# Side-chain changes in a minibinder against a bacterial SpoVG family protein

The target is a bacterial SpoVG family protein: MVVKIVPNDKANPPGKLADAELHFNDGVLDGLKLIGFAVWERRSGSGRNVTFPARQYSVNGERRSFALLRPIADAASQERVRDLVLQAYAEYEETATEAAS

The starting binder is: SFPIDRPFMRWLAAALRVAIPDNERKMREGVEEMRAGNDGLSPAEKRRPIREFEREIRGDLDKYRLALSLLEGLLA

Structure prediction before any mutation:
């Protein structure tokens, strides 16, 4: 499995650093992908957060969010997925910084 | 690349077993909210955004069902 980072070079939404996708490139899930993860910068600049896939719609002028991949009771596996996405973003940053120098 | 092990596959299968019926229910609830909402749109004007919302969620569900079926066959 490979985590694909799609950087957000736009000002909108504020604080979004990237979208992330989980690409399955071997085994039983080969050719499938999970899309809709995102990496966010905290306002203080000291840390990052990962959001899981969600769909959005509007009712009465209010935005609603609909979680597609709901975390289950296994918090350790949920943290593992978050760490995986954050590690992939850190590697993207490192490569992008090296290419720029 | 990240190697996928059996604990991760078990977690993903468990998550999909919950996500599929939960997403079906929430899609139906969202459609009902959109139809009943007072957004200044006529019922005819609401048809396209509702169809688009449903199409997106059903596309996600089709992929989730395929993944779960493959994982259940492997983990059985």

Every structure here is a prediction, and every outcome is computed from those structures rather than measured.

## M to L at position 34

M34, in the binder's first helix, rests against target Y57. With leucine there, the design comes out level with its parent, the starting binder, and the change is not kept. The leucine touches target Y57 and V59, so it appears to be an adequate nonpolar substitute.

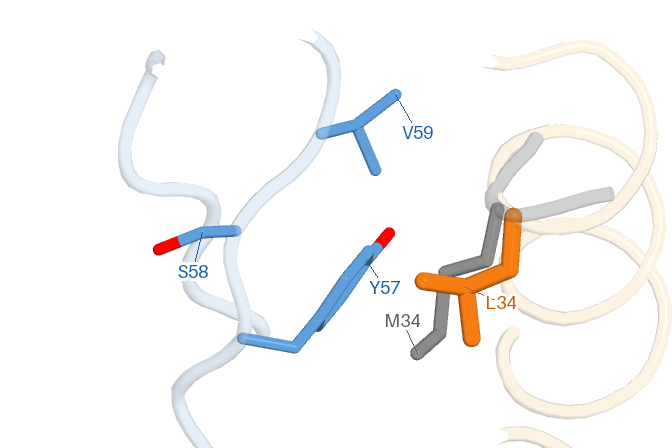
M to L at position 34, with the old side chain gray, the new one orange, and target Y57, S58 and V59 blue. These views use one predicted model apiece and draw its polar contacts as dashes; only those that persist from model to model count as bonds in the text.

## L to K at position 12, M to R at position 34

Positive charges replace binder L12, which grazes target F24, L29 and L34, and binder M34, which meets Y57. The design falls behind in the prediction and is dropped. No reliable pose emerges. Charge beside nonpolar surface is a plausible cost at either site.

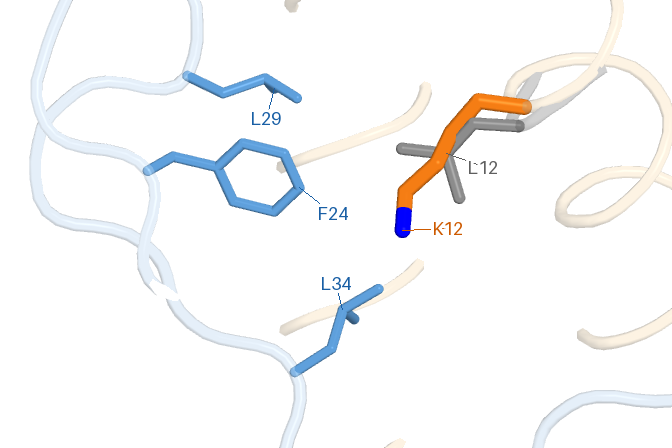
L to K at position 12, laid onto the parent's pose, with target F24, L29 and L34.

## P to D at position 7, G to L at position 30

In the parent, P7 only skims target R80, as G30 does Y57. The prediction is about even, and the parent stays. Binder D7 finds no lasting partner, while L30 settles against target Y57 and F66. Binder E33 loses its hydrogen bond to Y57, which may offset the added packing.

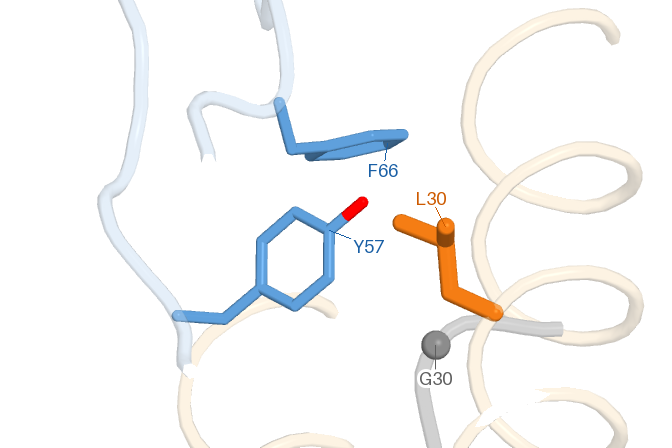
G to L at position 30, with target Y57 and F66.

## S to I at position 1, D to E at position 5, D to W at position 60

Binder S1 lightly touches target M1 and V2, while D5 and D60 form salt bridges with target R80 and R55, respectively. This design comes out behind and is discarded. Its placement is uncertain. Tryptophan cannot replace the charge pairing with R55, though the other changes may also contribute.

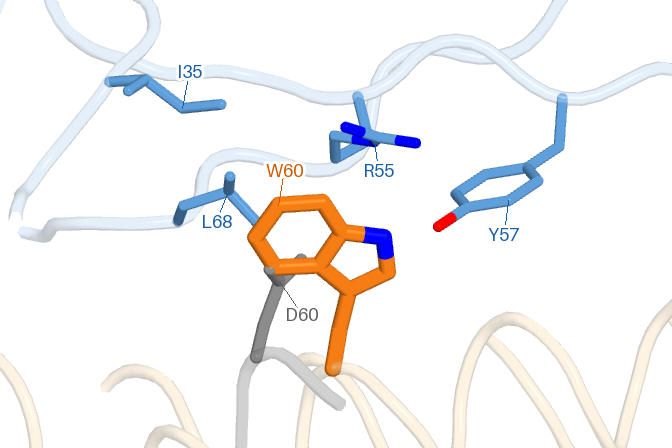
D to W at position 60, with target I35, R55, Y57 and L68.

## P to D at position 3, R to L at position 25, E to Y at position 56

Binder P3 and E56 just reach target R80 and R55, respectively, and binder R25 lies near the like charge of target R70. The parent stays ahead in the prediction and is retained. The design has no dependable pose, so contacts cannot explain the result.

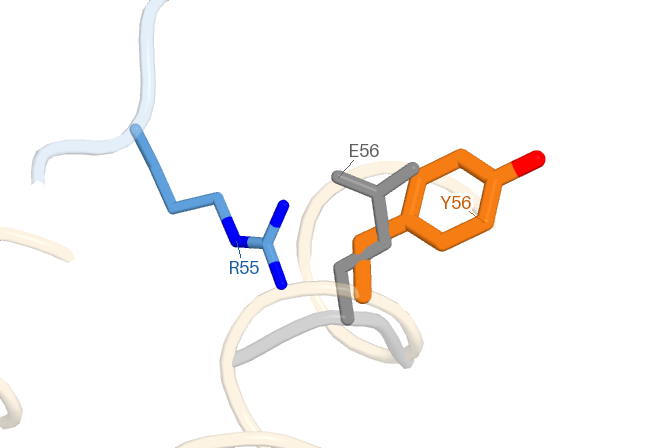
E to Y at position 56, laid onto the parent's pose, with target R55.

## K to E at position 26, E to D at position 33

Binder K26 lies on target F66, near the positive R70, while binder E33 hydrogen-bonds to Y57 and touches V59. The design finishes level, and neither change is kept. E26 still meets target F66, and D33 holds the Y57 bond while pairing with target R64. Such charge pairs may gain little when water competes for them.

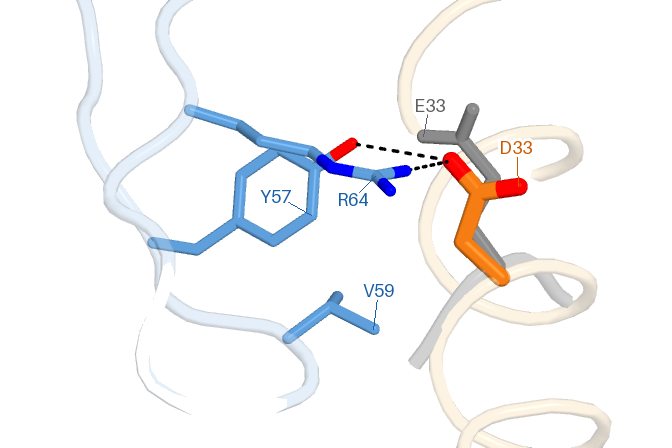
E to D at position 33, with target Y57, V59 and R64.

## W to F at position 11, G to V at position 30, Y to M at position 64

Binder W11 nestles among target I72, S77 and V81, G30 grazes target Y57, and Y64 leans on target L68. The prediction puts this design behind, and it is set aside. No trustworthy pose results. Losing aromatic surface at positions 11 and 64 could loosen the fit, but no change is isolated.

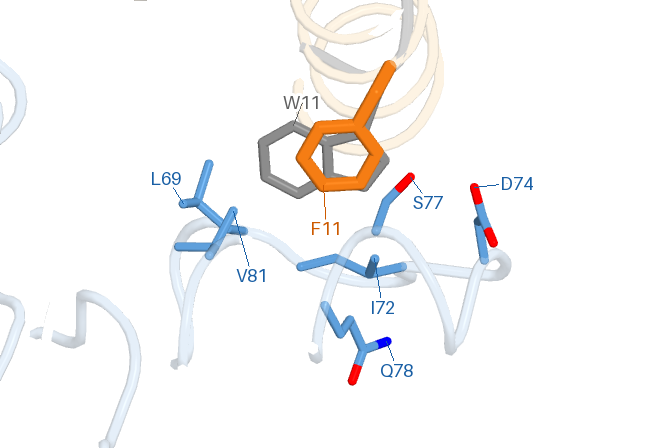
W to F at position 11, with target L69, I72, D74, S77, Q78 and V81.

## A to I at position 14, K to V at position 26

Binder A14 sits at the edge of target I72, and K26 lies on target F66 near R70. The outcome is essentially unchanged, so the parent stands. I14 only brushes target A73, and V26 keeps the F66 contact, which apparently does not require lysine.

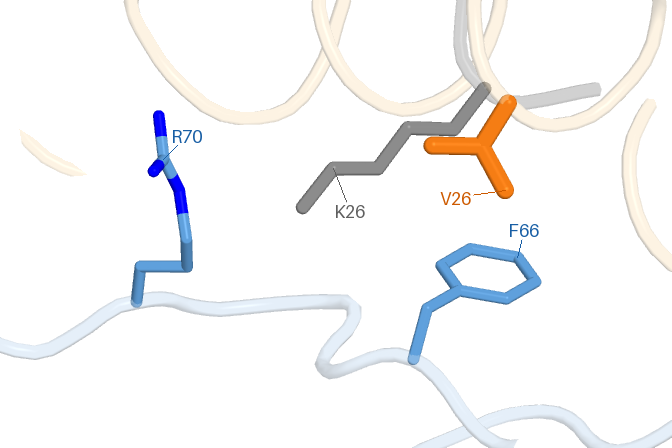
K to V at position 26, with target F66 and R70.

## L to R at position 70

L70, in the binder's second helix, lies against target V28 and L29. Arginine comes out ahead in the prediction, and this design becomes the parent.

Binder R70 touches target V28 and L32 and hydrogen-bonds to the backbone of V28 and D30. Nearby, binder Y64 gains contact with target L34, and L66 with target L32. Arginine probably suits this loop because its carbon stem covers nonpolar side chains while its tip reaches backbone oxygens, to which leucine's side chain cannot bond.

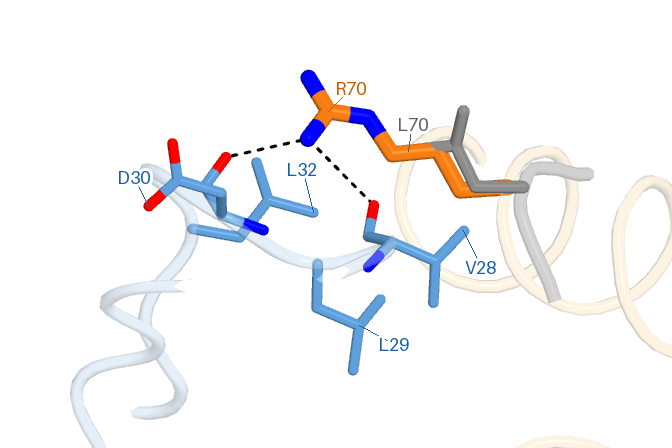
L to R at position 70, with target V28, L29, D30 and L32.

## A to V at position 15, A to I at position 67

Binder A15 scarcely reaches target I72, and A67 is similarly short of target L29 and L32. The design moves ahead in the prediction, and both changes carry forward. V15 now meets target L69 and I72, while I67 fits against target L29, L32 and L34. The larger side chains probably fill nonpolar gaps, although their separate contributions are unknown.

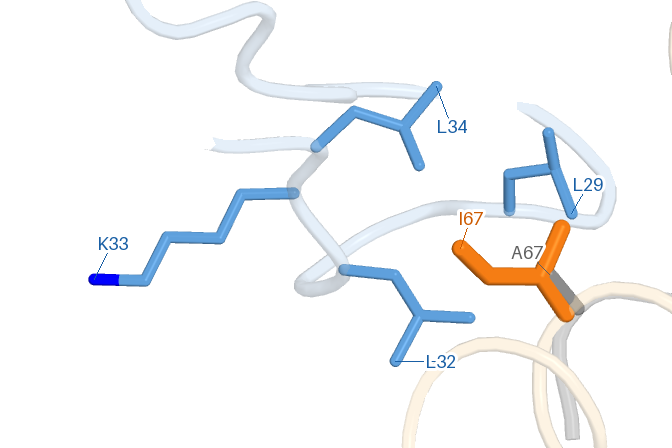
A to I at position 67, with target L29, L32, K33 and L34.

## L to E at position 12, Y to F at position 64

In this parent, L12 contacts target L34, and Y64 spans target L34, L68 and L69. The design comes out far behind and is dropped. It cannot be placed with confidence. Burying a charge at position 12 is a likely cost, consistent with the earlier lysine design, but losing the tyrosine hydroxyl may matter too.

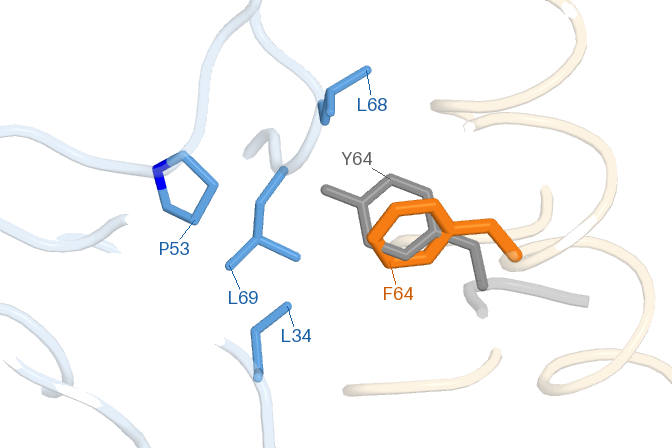
Y to F at position 64, with target L34, P53, L68 and L69.

## A to S at position 19, L to A at position 74

Binder A19 makes glancing contact with target L68, and L74 rests on target V28. The prediction places the pair ahead, making this the new parent. S19 hydrogen-bonds to the backbone of target R70, and A74 still reaches V28. Binder E56 gains a salt bridge to target R55, although binder R25 approaches the like charge of target R70. The new polar bonds may explain the gain, but neither change is tested alone.

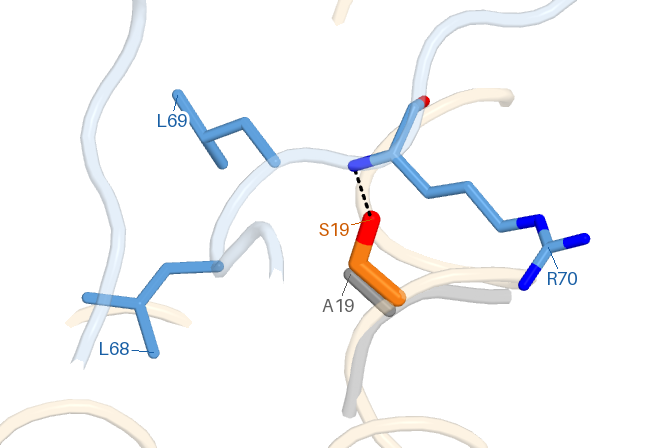
A to S at position 19, with target L68, L69 and R70.

## M to I at position 34, F to E at position 53

Binder M34 touches target Y57, and F53 covers target R55, Y57 and F66. This design trails in the prediction and is not kept. I34 has no persistent contact, and E53 trades the ring's packing for a salt bridge with R55. Binder E33 and N38 also lose hydrogen bonds. The charge pair seems a poor exchange for nonpolar cover around Y57.

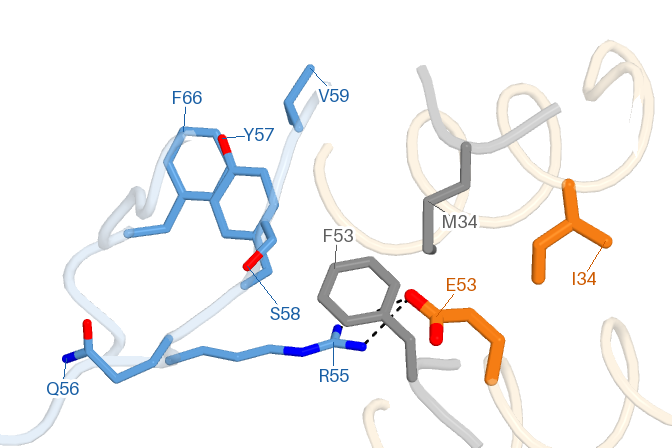
F to E at position 53 and M to I at position 34, with target R55, Q56, Y57, S58, V59 and F66.

## I to V at position 4, I to V at position 67

I4, in the binder's opening loop, contacts target M1 and F24, and I67 contacts target L29, L32 and L34. The design roughly ties with the parent, which remains. V4 keeps F24, V67 keeps L29 and L32, and binder F8 picks up M1. Both sites appear to tolerate modest trimming.

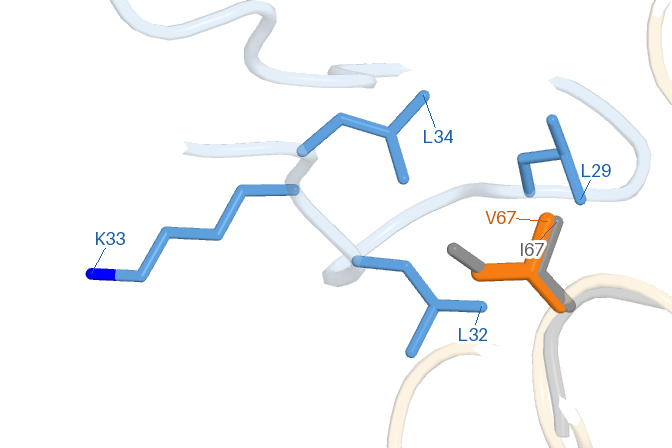
I to V at position 67, with target L29, L32, K33 and L34.

## M to R at position 34

Binder M34, lying against target Y57, is the only residue changed. Arginine comes out behind in the prediction, so methionine stays. R34 still touches Y57, but hydrogen bonds from binder E33 to Y57 and from N38 to the target N60 backbone disappear. Since leucine is tolerated here, arginine's charge or length probably unsettles its neighbours.

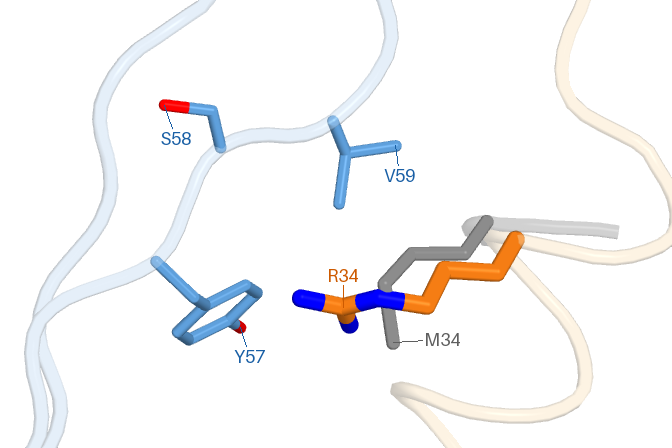
M to R at position 34, with target Y57, S58 and V59.

## S to D at position 19, K to W at position 26, A to V at position 74

Binder S19 bonds to the backbone of target R70, K26 lies on target F66, and A74 meets target V28. The design lands far behind in the prediction and is discarded. Those contacts all survive, and D19 even adds a salt bridge to target R70. However, binder W11 and V15 lose target I72, and F2 loses target R80. Together, the larger residues may displace the first helix.

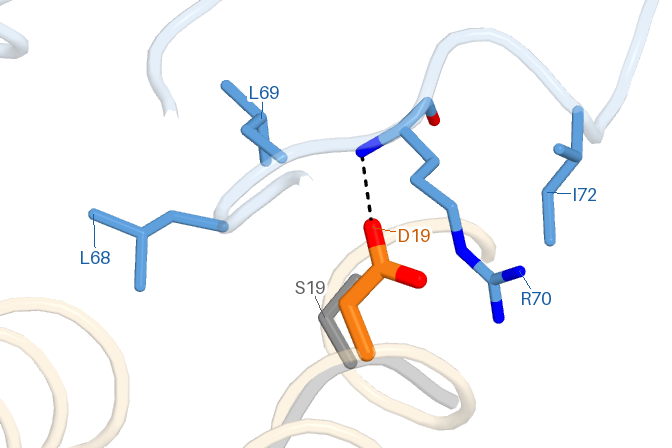
S to D at position 19, with target L68, L69, R70 and I72.

## N to L at position 38, I to S at position 57, K to S at position 63

N38, in the loop between the binder's helices, touches target V59 and hydrogen-bonds to N60. Binder I57 rests on target R55 and F66, and K63 grazes target I35. The design comes out ahead in the prediction, and all three changes are kept.

L38 retains a bond to N60 through its backbone, while both serines make only faint contact. Elsewhere, binder I4 shifts from target M1 to L29, F8 gains target V81, and E33 gains target V59. The local contacts do not explain the gain, though the binder may sit slightly differently.

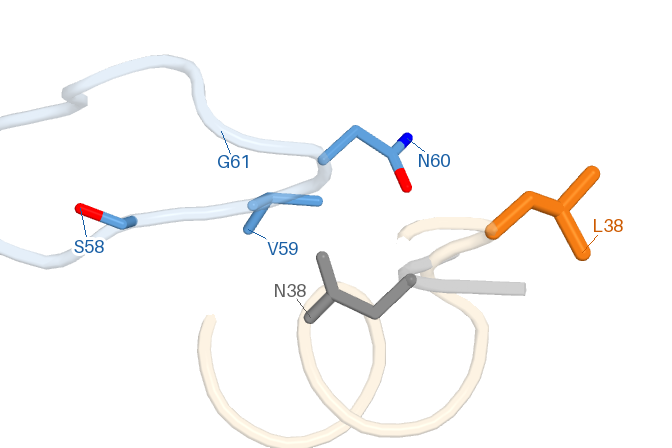
N to L at position 38, with target S58, V59, N60 and G61.

## F to W at position 2

Binder F2 touches target M1, R80 and L84 and shares a backbone hydrogen bond with M1. Tryptophan leaves the prediction about level and is not adopted. It makes the same contacts, suggesting that the larger ring has little more to cover.

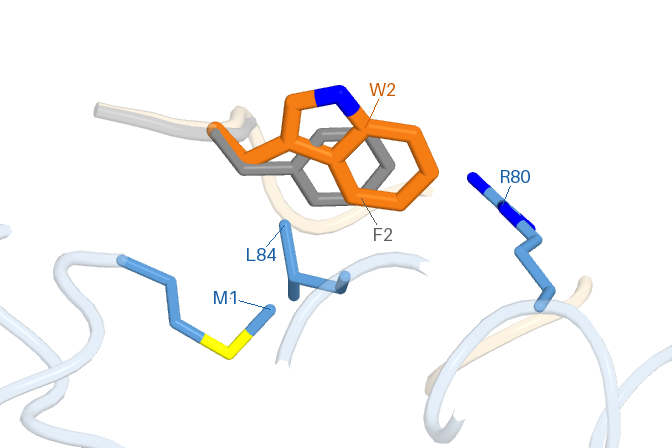
F to W at position 2, with target M1, R80 and L84.

## F to W at position 8, K to V at position 26

Binder F8 sits against target F24 and V81, and K26 against target F66. The design ends up behind, and the parent is retained. Both new residues keep those partners, but binder I4 loses target L29, W11 exchanges target F52 for Q78, and E33 loses its bond to target Y57. Crowding by W8 is plausible, since V26 appeared earlier in a level design, though on a different parent.

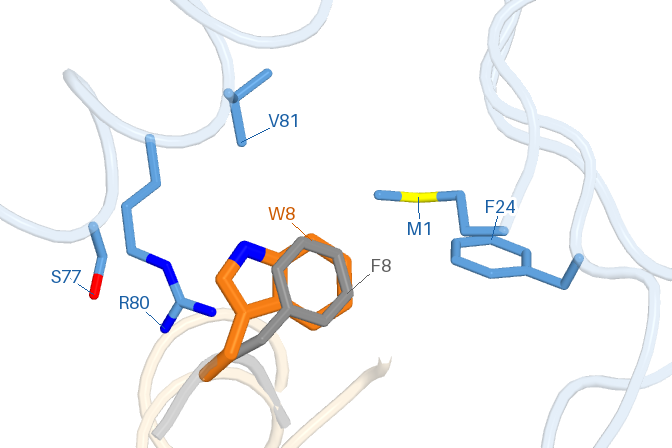
F to W at position 8, with target M1, F24, S77, R80 and V81.

## What this target wants from a binder

The best design carries R70, V15, I67, S19, A74, L38, S57 and S63. It comes out far ahead of the start in the prediction, with a confidently modelled interface.

Its sequence is: SFPIDRPFMRWLAAVLRVSIPDNERKMREGVEEMRAGLDGLSPAEKRRPIREFERESRGDLDSYRLILSRLEGALA

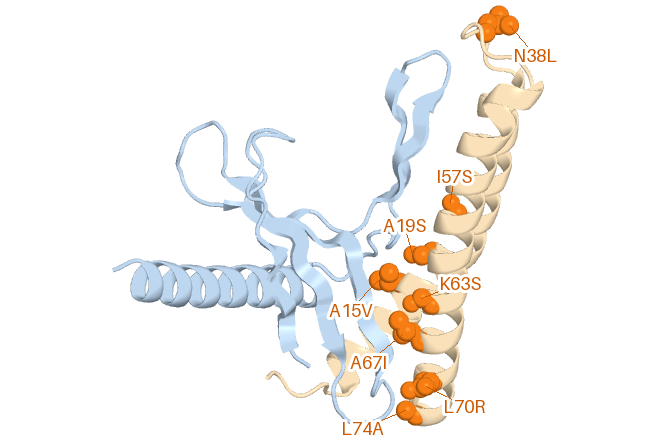
The final complex, with the target pale blue, the binder pale orange, and side chains that differ from the start as orange spheres.

The predictions favor a broad nonpolar face built from both helices. Aromatic binder residues at 2, 8 and 11 cover target M1, F24, I72, V81 and L84. Medium aliphatic residues at 4, 12, 15 and 67, together with Y64, fit the patch around target F24, L29, L32, L34 and L69. Around target Y57 and F66, the favored designs keep phenylalanine at 53, with methionine or leucine doing equally well at 34.

They also favor polar groups that reach the target's backbone: binder R70 to V28, S19 to target R70, and N23 to target L68. Of these, only the arginine's benefit is isolated by a single change. Acidic binder residues at 5, 22, 56 and 60 pair with target R80, R70 and R55.

The predictions argue against arginine at 34 and, less directly because other changes came along, against charge at 12 or 53 and extra bulk at 8 or 60. A new salt bridge does not ensure better predicted binding, especially when nonpolar packing is lost at the same time.